# Substitutions in a minibinder for a phasin domain protein

The target is a phasin domain-containing protein from Desulfobacterales.

Target sequence: MVNQNITKQLIQYNKSVFENAYTMITMLQDYATNLSSTLISQIPWFPEDAKKAIQETSDLFKEARSNYKMAVDDGFLKLQDMSFSNFDDMFRNKDN

Starting minibinder sequence: NKKKKKKIKKKRKLILAGLAELVEKGSPEHVITLGLAIANLLESAVLLMDDDNADDIKKDIKELEKILAEYAENPSDELKEKMMKVIRRLMRR

Backbone model:
């Protein structure tokens, strides 16, 4: 029999696992991006349009992973709200 | 988003042209270190695309990474040409 305290602990545990993994992966990705930018700056003949495309692609990837993080965070919020047993209030817009 | 997907594909081709220049002109150290970093970026960019060619592109990038690893052990003009063949194939996708 799953009670509310066990469910809350499982949600919080999974959130913590996600946060740690996200932090570690993004730190490694950002380190690689910064190293690439540094190496390119040391190569004066490297094509400027390629350098710009690399920077823009890196920025798009960072935006996409940030949007992913926000979607996961929203998912955890919804799971936590379901654990507090106020579904009618959550699904019913009072002023509408 | 069709518009966002088209922009990423255009950027990929520009990046591949830069990678080709790097392989042609770069010192072995630059080809290995920057080449692997660029290949990893291209592989990450495949995840941003829902493209019919995504599996083929990923396979070619993995092949390029393998050739770069071989180049790190023993730089040669033969391995440079192998890298250029993979880069040209990627540019046609």
């Amino acid at each position: 029999m799953v009670n509310q305290n066990i469910t809350k602990q499982l949600i919080q545990y999974n959130k913590s696992v996600f946060e740690n993994a996200y932090t570690m992966i993004t730190m490694l990705q950002d380190y690689a991006t910064n190293l690439s930018s540094t190496l390119i700056s040391q190569i004066p003949w490297f094509p400027e349009d390629a350098k710009k495309a690399i920077q823009e692609t890196s920025d798009l990837f960072k935006e996409a992973r940030s949007n992913y993080k926000m979607a996961v965070d929203d998912g955890f919020l919804k799971l936590q709200d379901m654990s507090f047993s106020n579904f009618d209030d959550m699904f019913r817009n009072k002023d509408n | 988003n069709k518009k966002k997907k088209k922009k990423i594909k255009k950027k990929r081709k520009l990046i591949l042209a830069g990678l080709a220049e790097l392989v042609e002109k770069g010192s072995p150290e630059h080809v290995i270190t920057l080449g692997l970093a660029i290949a990893n970026l291209l592989e990450s960019a495949v995840l941003l695309m829902d493209d019919d060619n995504a599996d083929d592109i990923k396979k070619d990038i993995k092949e390029l990474e393998k050739i770069l690893a071989e180049y790190a052990e023993n730089p040669s003009d033969e391995l440079k040409e192998k890298m250029m063949k993979v880069i040209r194939r990627l540019m046609r996708r």

All structures and outcomes here are computed predictions, not measurements.

## Variant 1

The binder takes E to D at position 21 in helix 1 and L to V at position 34 in helix 2. E21 rests on target W45 and P47, and L34 on target S36, L39, I40 and F46.

The substitutions leave predicted affinity about the same, so the starting design remains the current lead. D21 only grazes its partners, while V34 keeps L39 and I40. Shorter side chains of similar chemistry appear tolerable here.

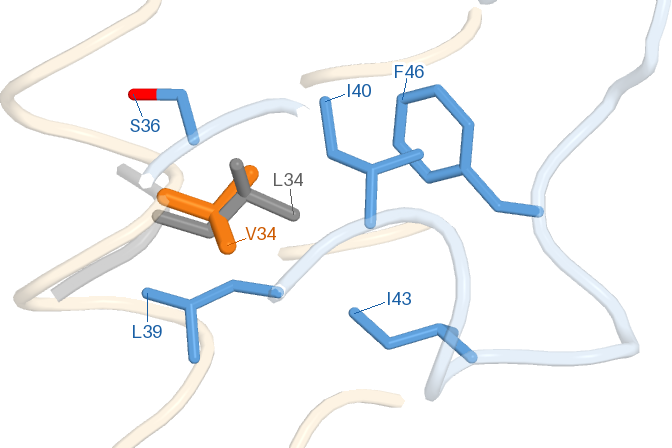
L to V at position 34 beside target S36, L39, I40 and F46, with the old side chain gray, the new one orange and target residues blue. In every panel, a dashed line is a polar contact in that particular model; the description keeps to bonds found in a majority of the models.

## Variant 2

Helix 1 receives L to T at position 14 and E to F at position 21. L14 touches target D49 and A53, and E21 touches target W45 and P47.

The prediction is a regression from the current lead. Both new residues keep the same partners, so the contacts do not explain the loss.

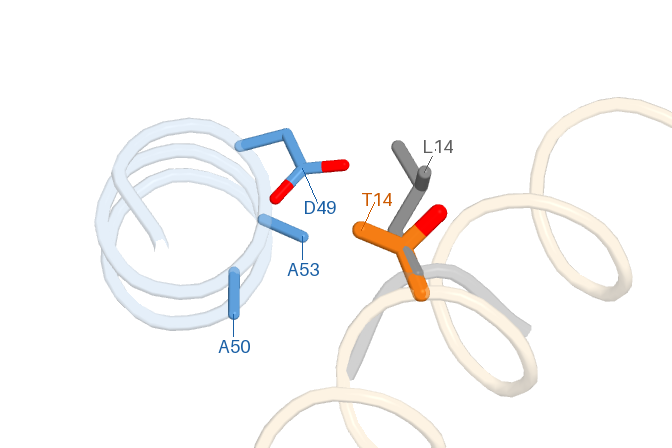
L to T at position 14, with target D49, A50 and A53.

## Variant 3

Also in helix 1 are G to V at position 18 and K to V at position 25. G18 lightly brushes target F46, P47 and A50, while K25 lies against target W45.

With these substitutions, the binder is expected to bind far worse. It cannot be placed reliably on the target. Glycine may allow a close approach that valine blocks, though losing the lysine could also matter.

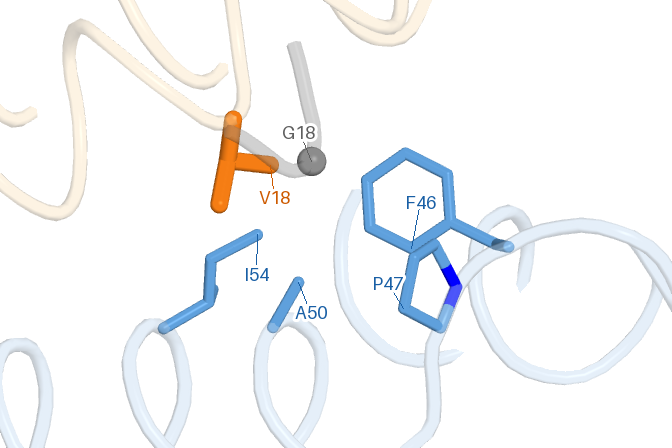
G to V at position 18, with target F46, P47, A50 and I54.

## Variant 4

Helix 2 takes L to F at position 34 and L to I at position 48. L34 meets target S36, L39, I40 and F46, and L48 meets target L60 and F61.

The pair lowers predicted affinity. F34 trades S36 and F46 for target I43, while I48 adds target A64. A rigid ring may fit position 34 less well than a branched aliphatic chain.

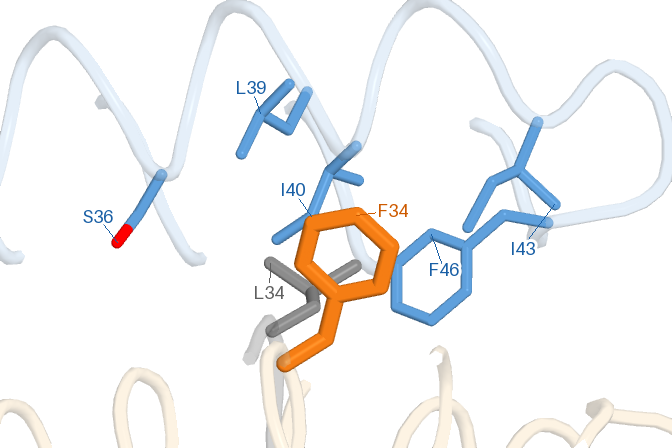
L to F at position 34, with target L39, I40, I43 and F46.

## Variant 5

This variant combines L to M at position 22 in helix 1 with L to N at position 48. L22 skims target I43, W45 and F46, and L48 sits on target L60 and F61.

Modelled binding shows no real change from the current lead, which stays. M22 settles against target L39, I43, W45 and F46, whereas N48 has no lasting contact. A gain may offset a loss, or neither may matter much.

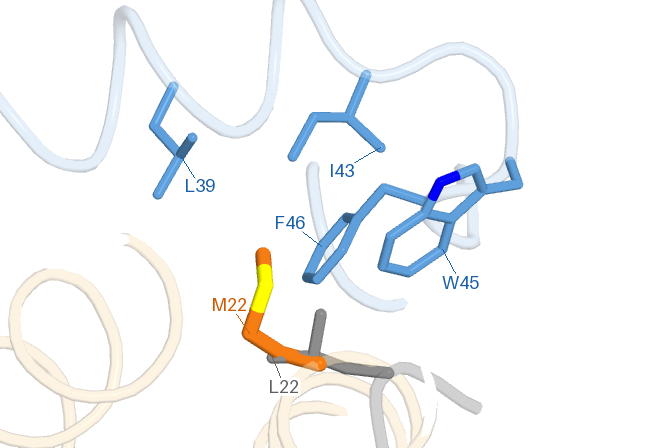
L to M at position 22, with target L39, I43, W45 and F46.

## Variant 6

The substitutions are E to W at position 21 and K to W at position 25. Both original residues lean on target W45, and E21 also on P47 in the same loop.

If both are made, the binder is predicted to bind far worse. The tryptophans retain those partners, so contacts give no explanation. One possibility is that E21 and K25, a helical turn apart, form a useful charge pair.

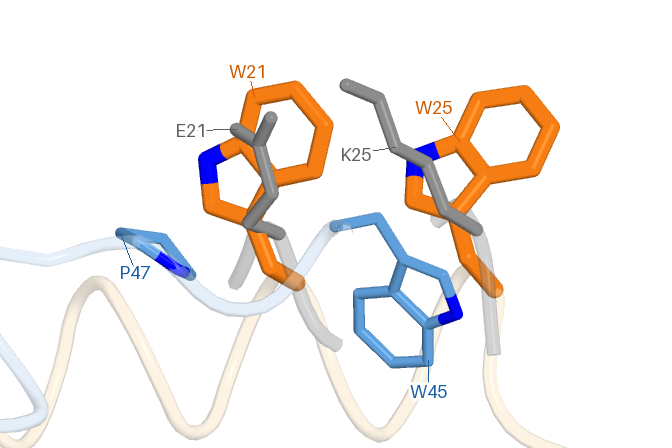
E to W at position 21 and K to W at position 25, with target W45 and P47.

## Variant 7

Helix 2 receives L to I at position 34 and A to E at position 37. L34 contacts target S36, L39, I40 and F46, while A37 scarcely reaches S36.

Together they increase predicted affinity, and this variant becomes the current lead. I34 keeps S36, L39 and I40. E37 lies against target T33 and S36 and hydrogen-bonds to that threonine. Nearby, binder H30 gains target L39, and binder T33 gains target L35. Glutamate plausibly suits this hydroxyl-bearing patch, but neither substitution is tested alone.

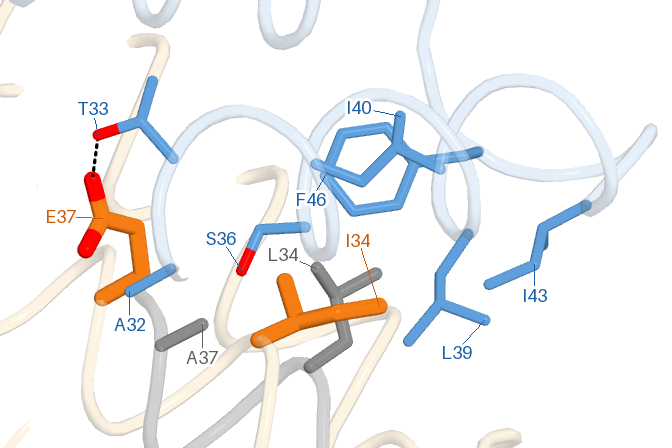
L to I at position 34 and A to E at position 37, with target T33, S36, L39 and I40.

## Variant 8

Next come G to F at position 18 and I to F at position 34. G18 sits just within reach of target F46, P47 and A50, and I34 touches target S36, L39 and I40.

The computed result is a large regression from the current lead, with no dependable bound arrangement. Crowding is a reasonable guess, consistent with variants 3 and 4.

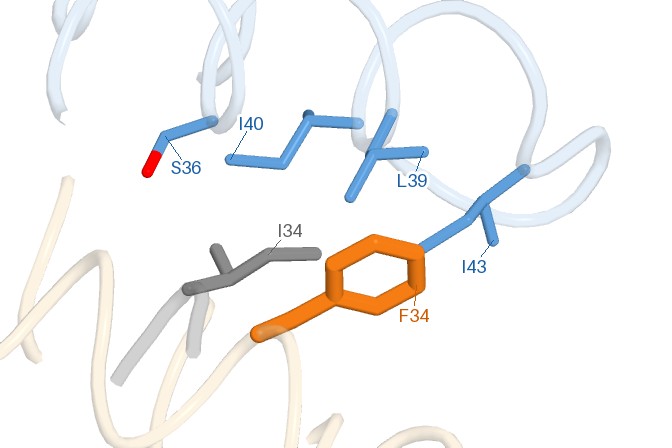
I to F at position 34, with target S36, L39, I40 and I43.

## Variant 9

Helix 1 takes L to F at position 14 and L to E at position 22. L14 rests on target D49 and A53, and L22 grazes target W45 and F46.

With this pair, the binder is expected to bind worse. F14 keeps only D49, E22 brushes target I43, W45 and F46, and binder H30 loses I43. A carboxylate is probably ill suited to this hydrophobic loop.

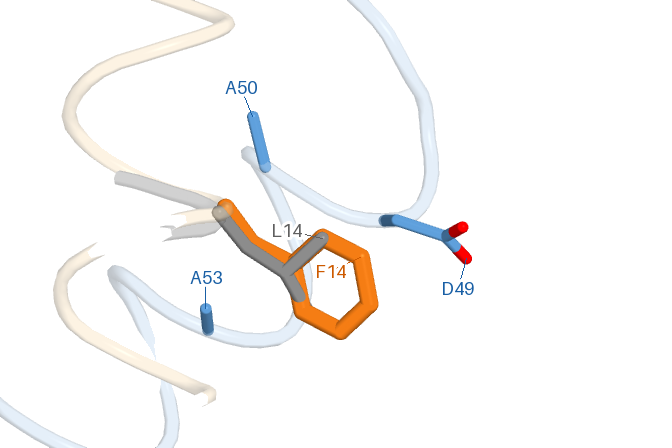
L to F at position 14, with target D49, A50 and A53.

## Variant 10

Here K to W at position 11 in helix 1 accompanies I to Q at position 34. K11 touches target A53 and forms a salt bridge with target E56. I34 meets target S36, L39 and I40.

The substitutions sharply decrease predicted affinity. W11 spreads over target A53, E56, T57 and L60, and Q34 hydrogen-bonds to S36. These gains may not repay the cost of removing the salt bridge and placing an amide against L39 and I40.

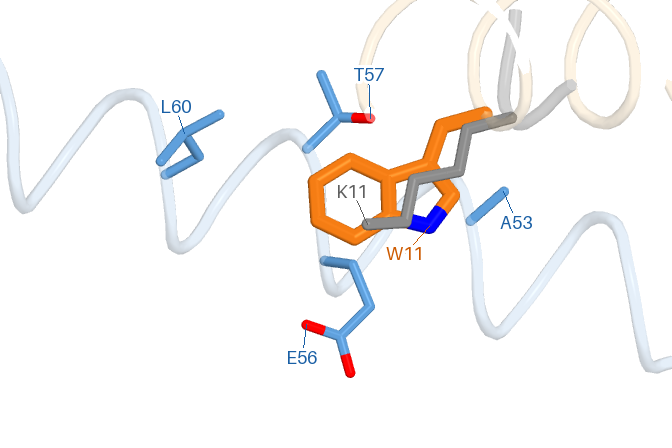
K to W at position 11, with target A53, E56, T57 and L60.

## Variant 11

The binder receives L to F at position 22 and K to E at position 25. L22 lightly touches target W45 and F46, and K25 lies on W45.

Predicted binding falls far below the current lead, and no reliable placement emerges. A tryptophan face generally favors positive over negative charge, so the reversal may hurt, as may the added bulk at position 22.

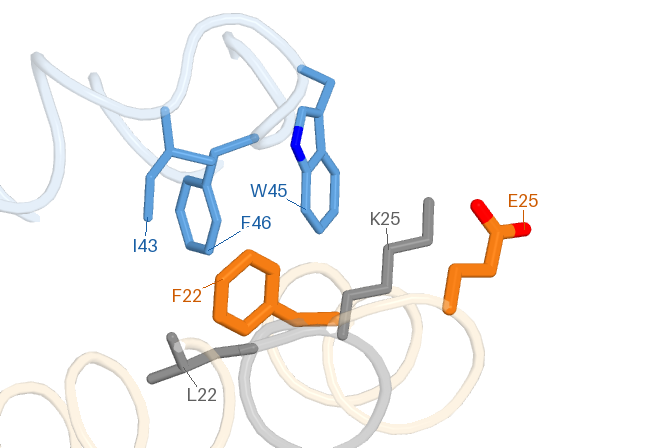
L to F at position 22 and K to E at position 25, with target I43, W45 and F46.

## Variant 12

The same sites now take L to P at position 22 and K to Q at position 25. Both old residues face target W45, with L22 also skimming target F46.

If these are made, the binder is predicted to bind far worse. Its position on the target becomes uncertain. Proline lacks the backbone NH needed for helical hydrogen bonding and may distort helix 1, while glutamine removes the positive charge.

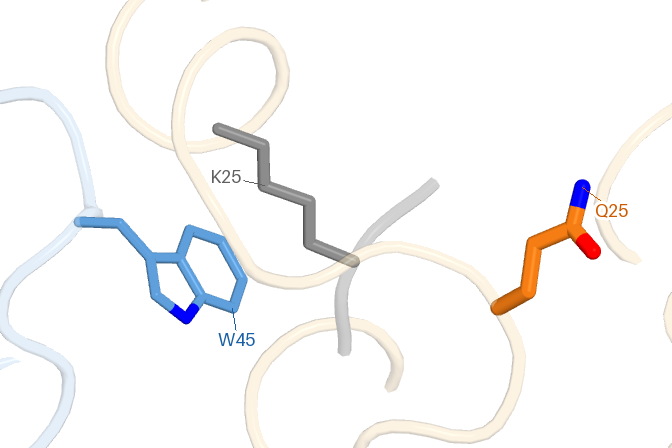
K to Q at position 25 beside target W45, with the variant laid onto the earlier design's pose.

## Variant 13

Helix 2 takes I to F at position 38 and L to E at position 41. I38 touches target I54, and L41 covers target I54, T57 and S58.

The pair reduces modelled affinity. F38 adds target I40 and F46, while E41 loses T57 and hydrogen-bonds to the backbone of S58. Partly burying a charge beside I54 may cost more than that bond returns.

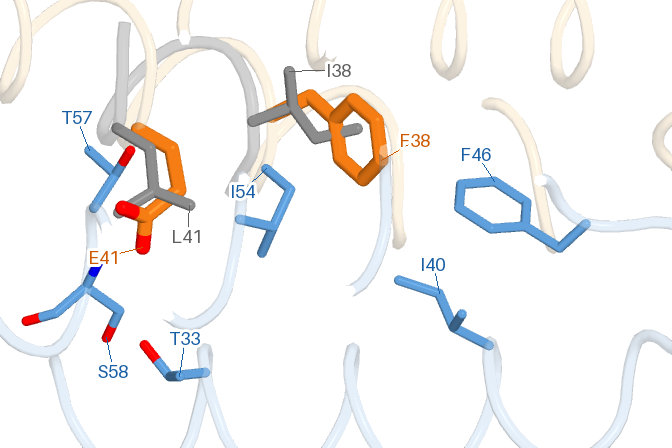
I to F at position 38 and L to E at position 41, with target I40, F46, I54, T57 and S58.

## Variant 14

This variant pairs E to A at position 21 with L to T at position 22. E21 contacts target W45 and P47, and L22 brushes target W45 and F46.

It is a predicted step back from the current lead. A21 keeps its partners and T22 rests on W45, while binder I34 loses target L39. The lost charge or threonine's weaker helix preference could be responsible.

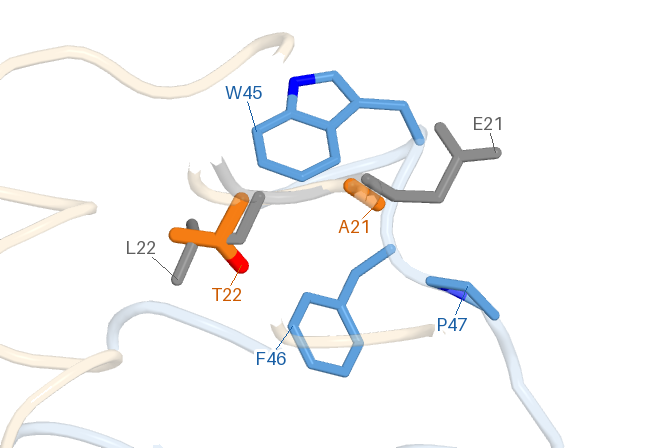
E to A at position 21 and L to T at position 22, with target W45, F46 and P47.

## Variant 15

The substitutions are L to F at position 22 and L to N at position 41. L22 grazes target W45 and F46, and L41 sits against target I54, T57 and S58.

With both in place, the binder is expected to bind far worse. F22 still makes only glancing contact, and N41 hydrogen-bonds to the backbone of I54 but loses S58. Binder H30 also loses target L39 and I43, and binder E37 no longer rests against target T33, suggesting that helix 2 seats less well.

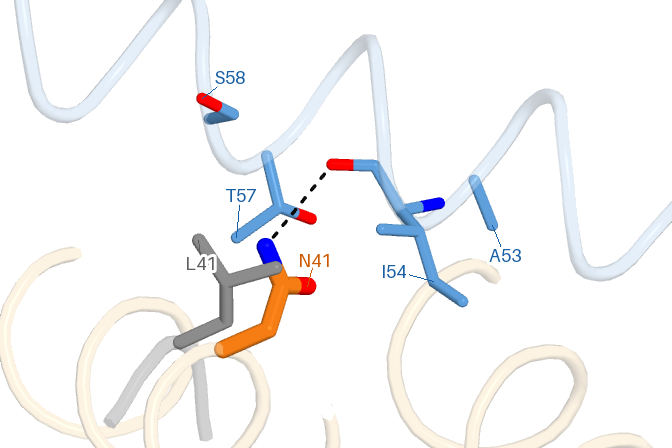
L to N at position 41, with target A53, I54, T57 and S58.

## Variant 16

Here K to R at position 25 joins N to F at position 40 in helix 2. K25 lies on target W45, while N40 has no consistent target contact.

The substitutions raise predicted affinity, making this the current lead. R25 stays on W45, and F40 reaches target Q29 and F61, although binder L41 loses target I54. Arginine may stack well on tryptophan, and phenylalanine may bury fresh surface. Their contributions cannot be separated.

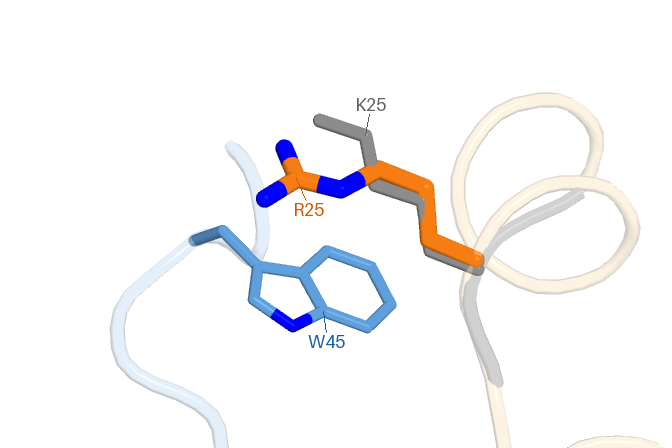
K to R at position 25, with target W45.

## Variant 17

The binder takes L to N at position 14 and T to I at position 33 in helix 2. L14 touches target D49 and A53, and binder T33 touches target L35 and L39.

The prediction is essentially level with the current lead, which is retained. N14 keeps only D49, and I33 keeps the threonine's partners. Both sites seem fairly permissive, unless the effects cancel.

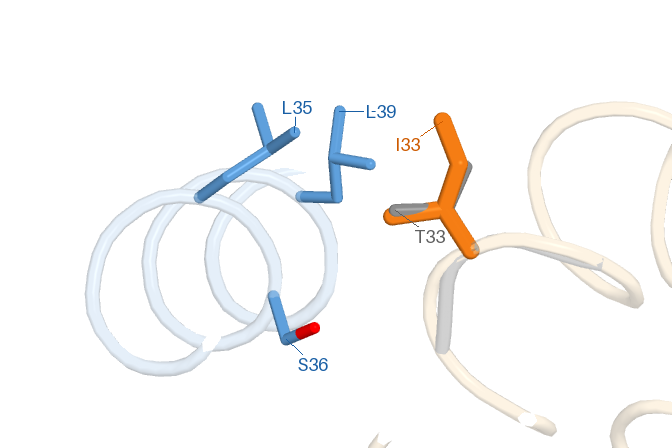
T to I at position 33, with target L35, S36 and L39.

## Variant 18

T to I at position 33 returns, now with S to V at position 44, also in helix 2. Binder T33 meets target L35 and L39, and S44 meets target F61.

If both are made, the binder is predicted to bind about equally well, and neither is kept. The new residues hold the same partners. Binder L41 regains target I54, while binder F40 and L48 lose target Q29 and A64, respectively. Extra hydrophobicity here appears to offer little.

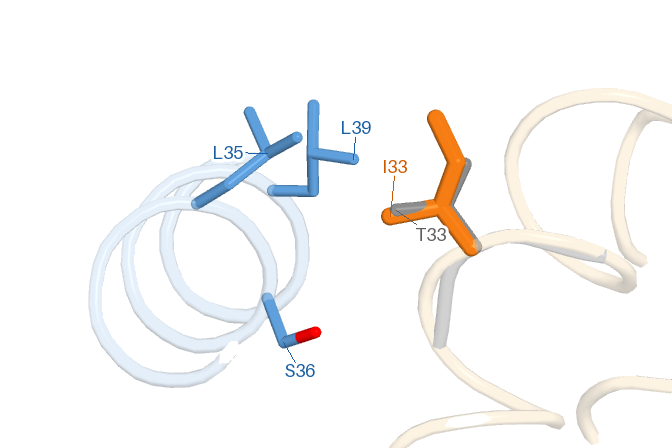
T to I at position 33, beside target L35, S36 and L39.

## Variant 19

This variant combines E to D at position 21 with E to L at position 37. E21 rests on target W45 and P47. E37 touches target S36 and hydrogen-bonds to target T33.

The pair greatly decreases predicted affinity. D21 keeps only P47, and L37 contacts target A32, L35 and S36 without the hydrogen bond. Binder T33 loses target L35 and L39. Since D21 is tolerated in variant 1, losing E37 is the likelier cause, though the backgrounds differ.

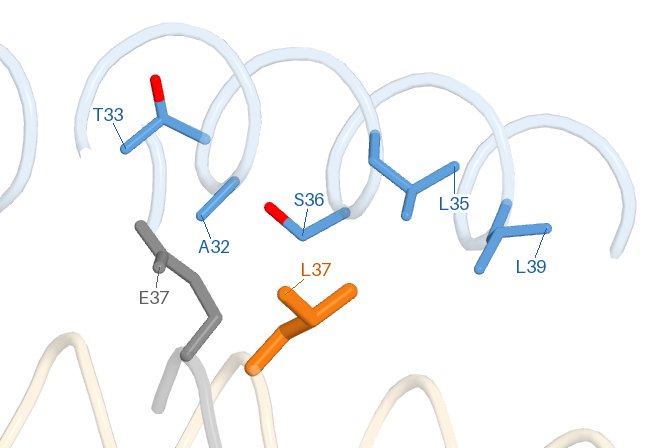
E to L at position 37, with target A32, T33, L35 and S36.

## What the predictions favor

The best design is variant 16, predicted to bind far better than the start. It carries K to R at position 25, L to I at position 34, A to E at position 37 and N to F at position 40.

Final sequence: NKKKKKKIKKKRKLILAGLAELVERGSPEHVITIGLEIAFLLESAVLLMDDDNADDIKKDIKELEKILAEYAENPSDELKEKMMKVIRRLMRR

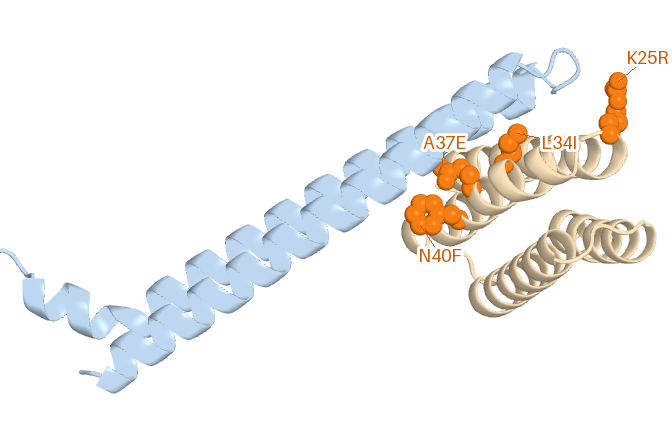
The final complex, with the target pale blue, the binder pale orange and side chains that differ from the start as orange spheres.

Because the substitutions come in pairs, preferences at single positions are inferences. On binder helix 1, the predictions favor a positive side chain at position 25 against target W45, an acidic one at 21, and lysine at 11 paired with target E56. They also favor glycine at 18 and a flexible hydrophobic residue, leucine or methionine, at 22.

On helix 2, they favor a branched aliphatic residue at 34 against target L39 and I40, glutamate at 37 bonding to target T33, phenylalanine at 40 against target Q29 and F61, and leucine at 41 beside target T57 and S58. Binder positions 14, 33, 44 and 48 tolerate some variation.

The predictions argue against bulk at 18, aromatic rings at 21, 22 or 34, proline or polar residues at 22, polar residues at 34 or 41, and giving up the charge at 25 or the hydrogen bond at 37. New contacts alone do not ensure better predicted binding; the chemistry must also suit the surface it meets.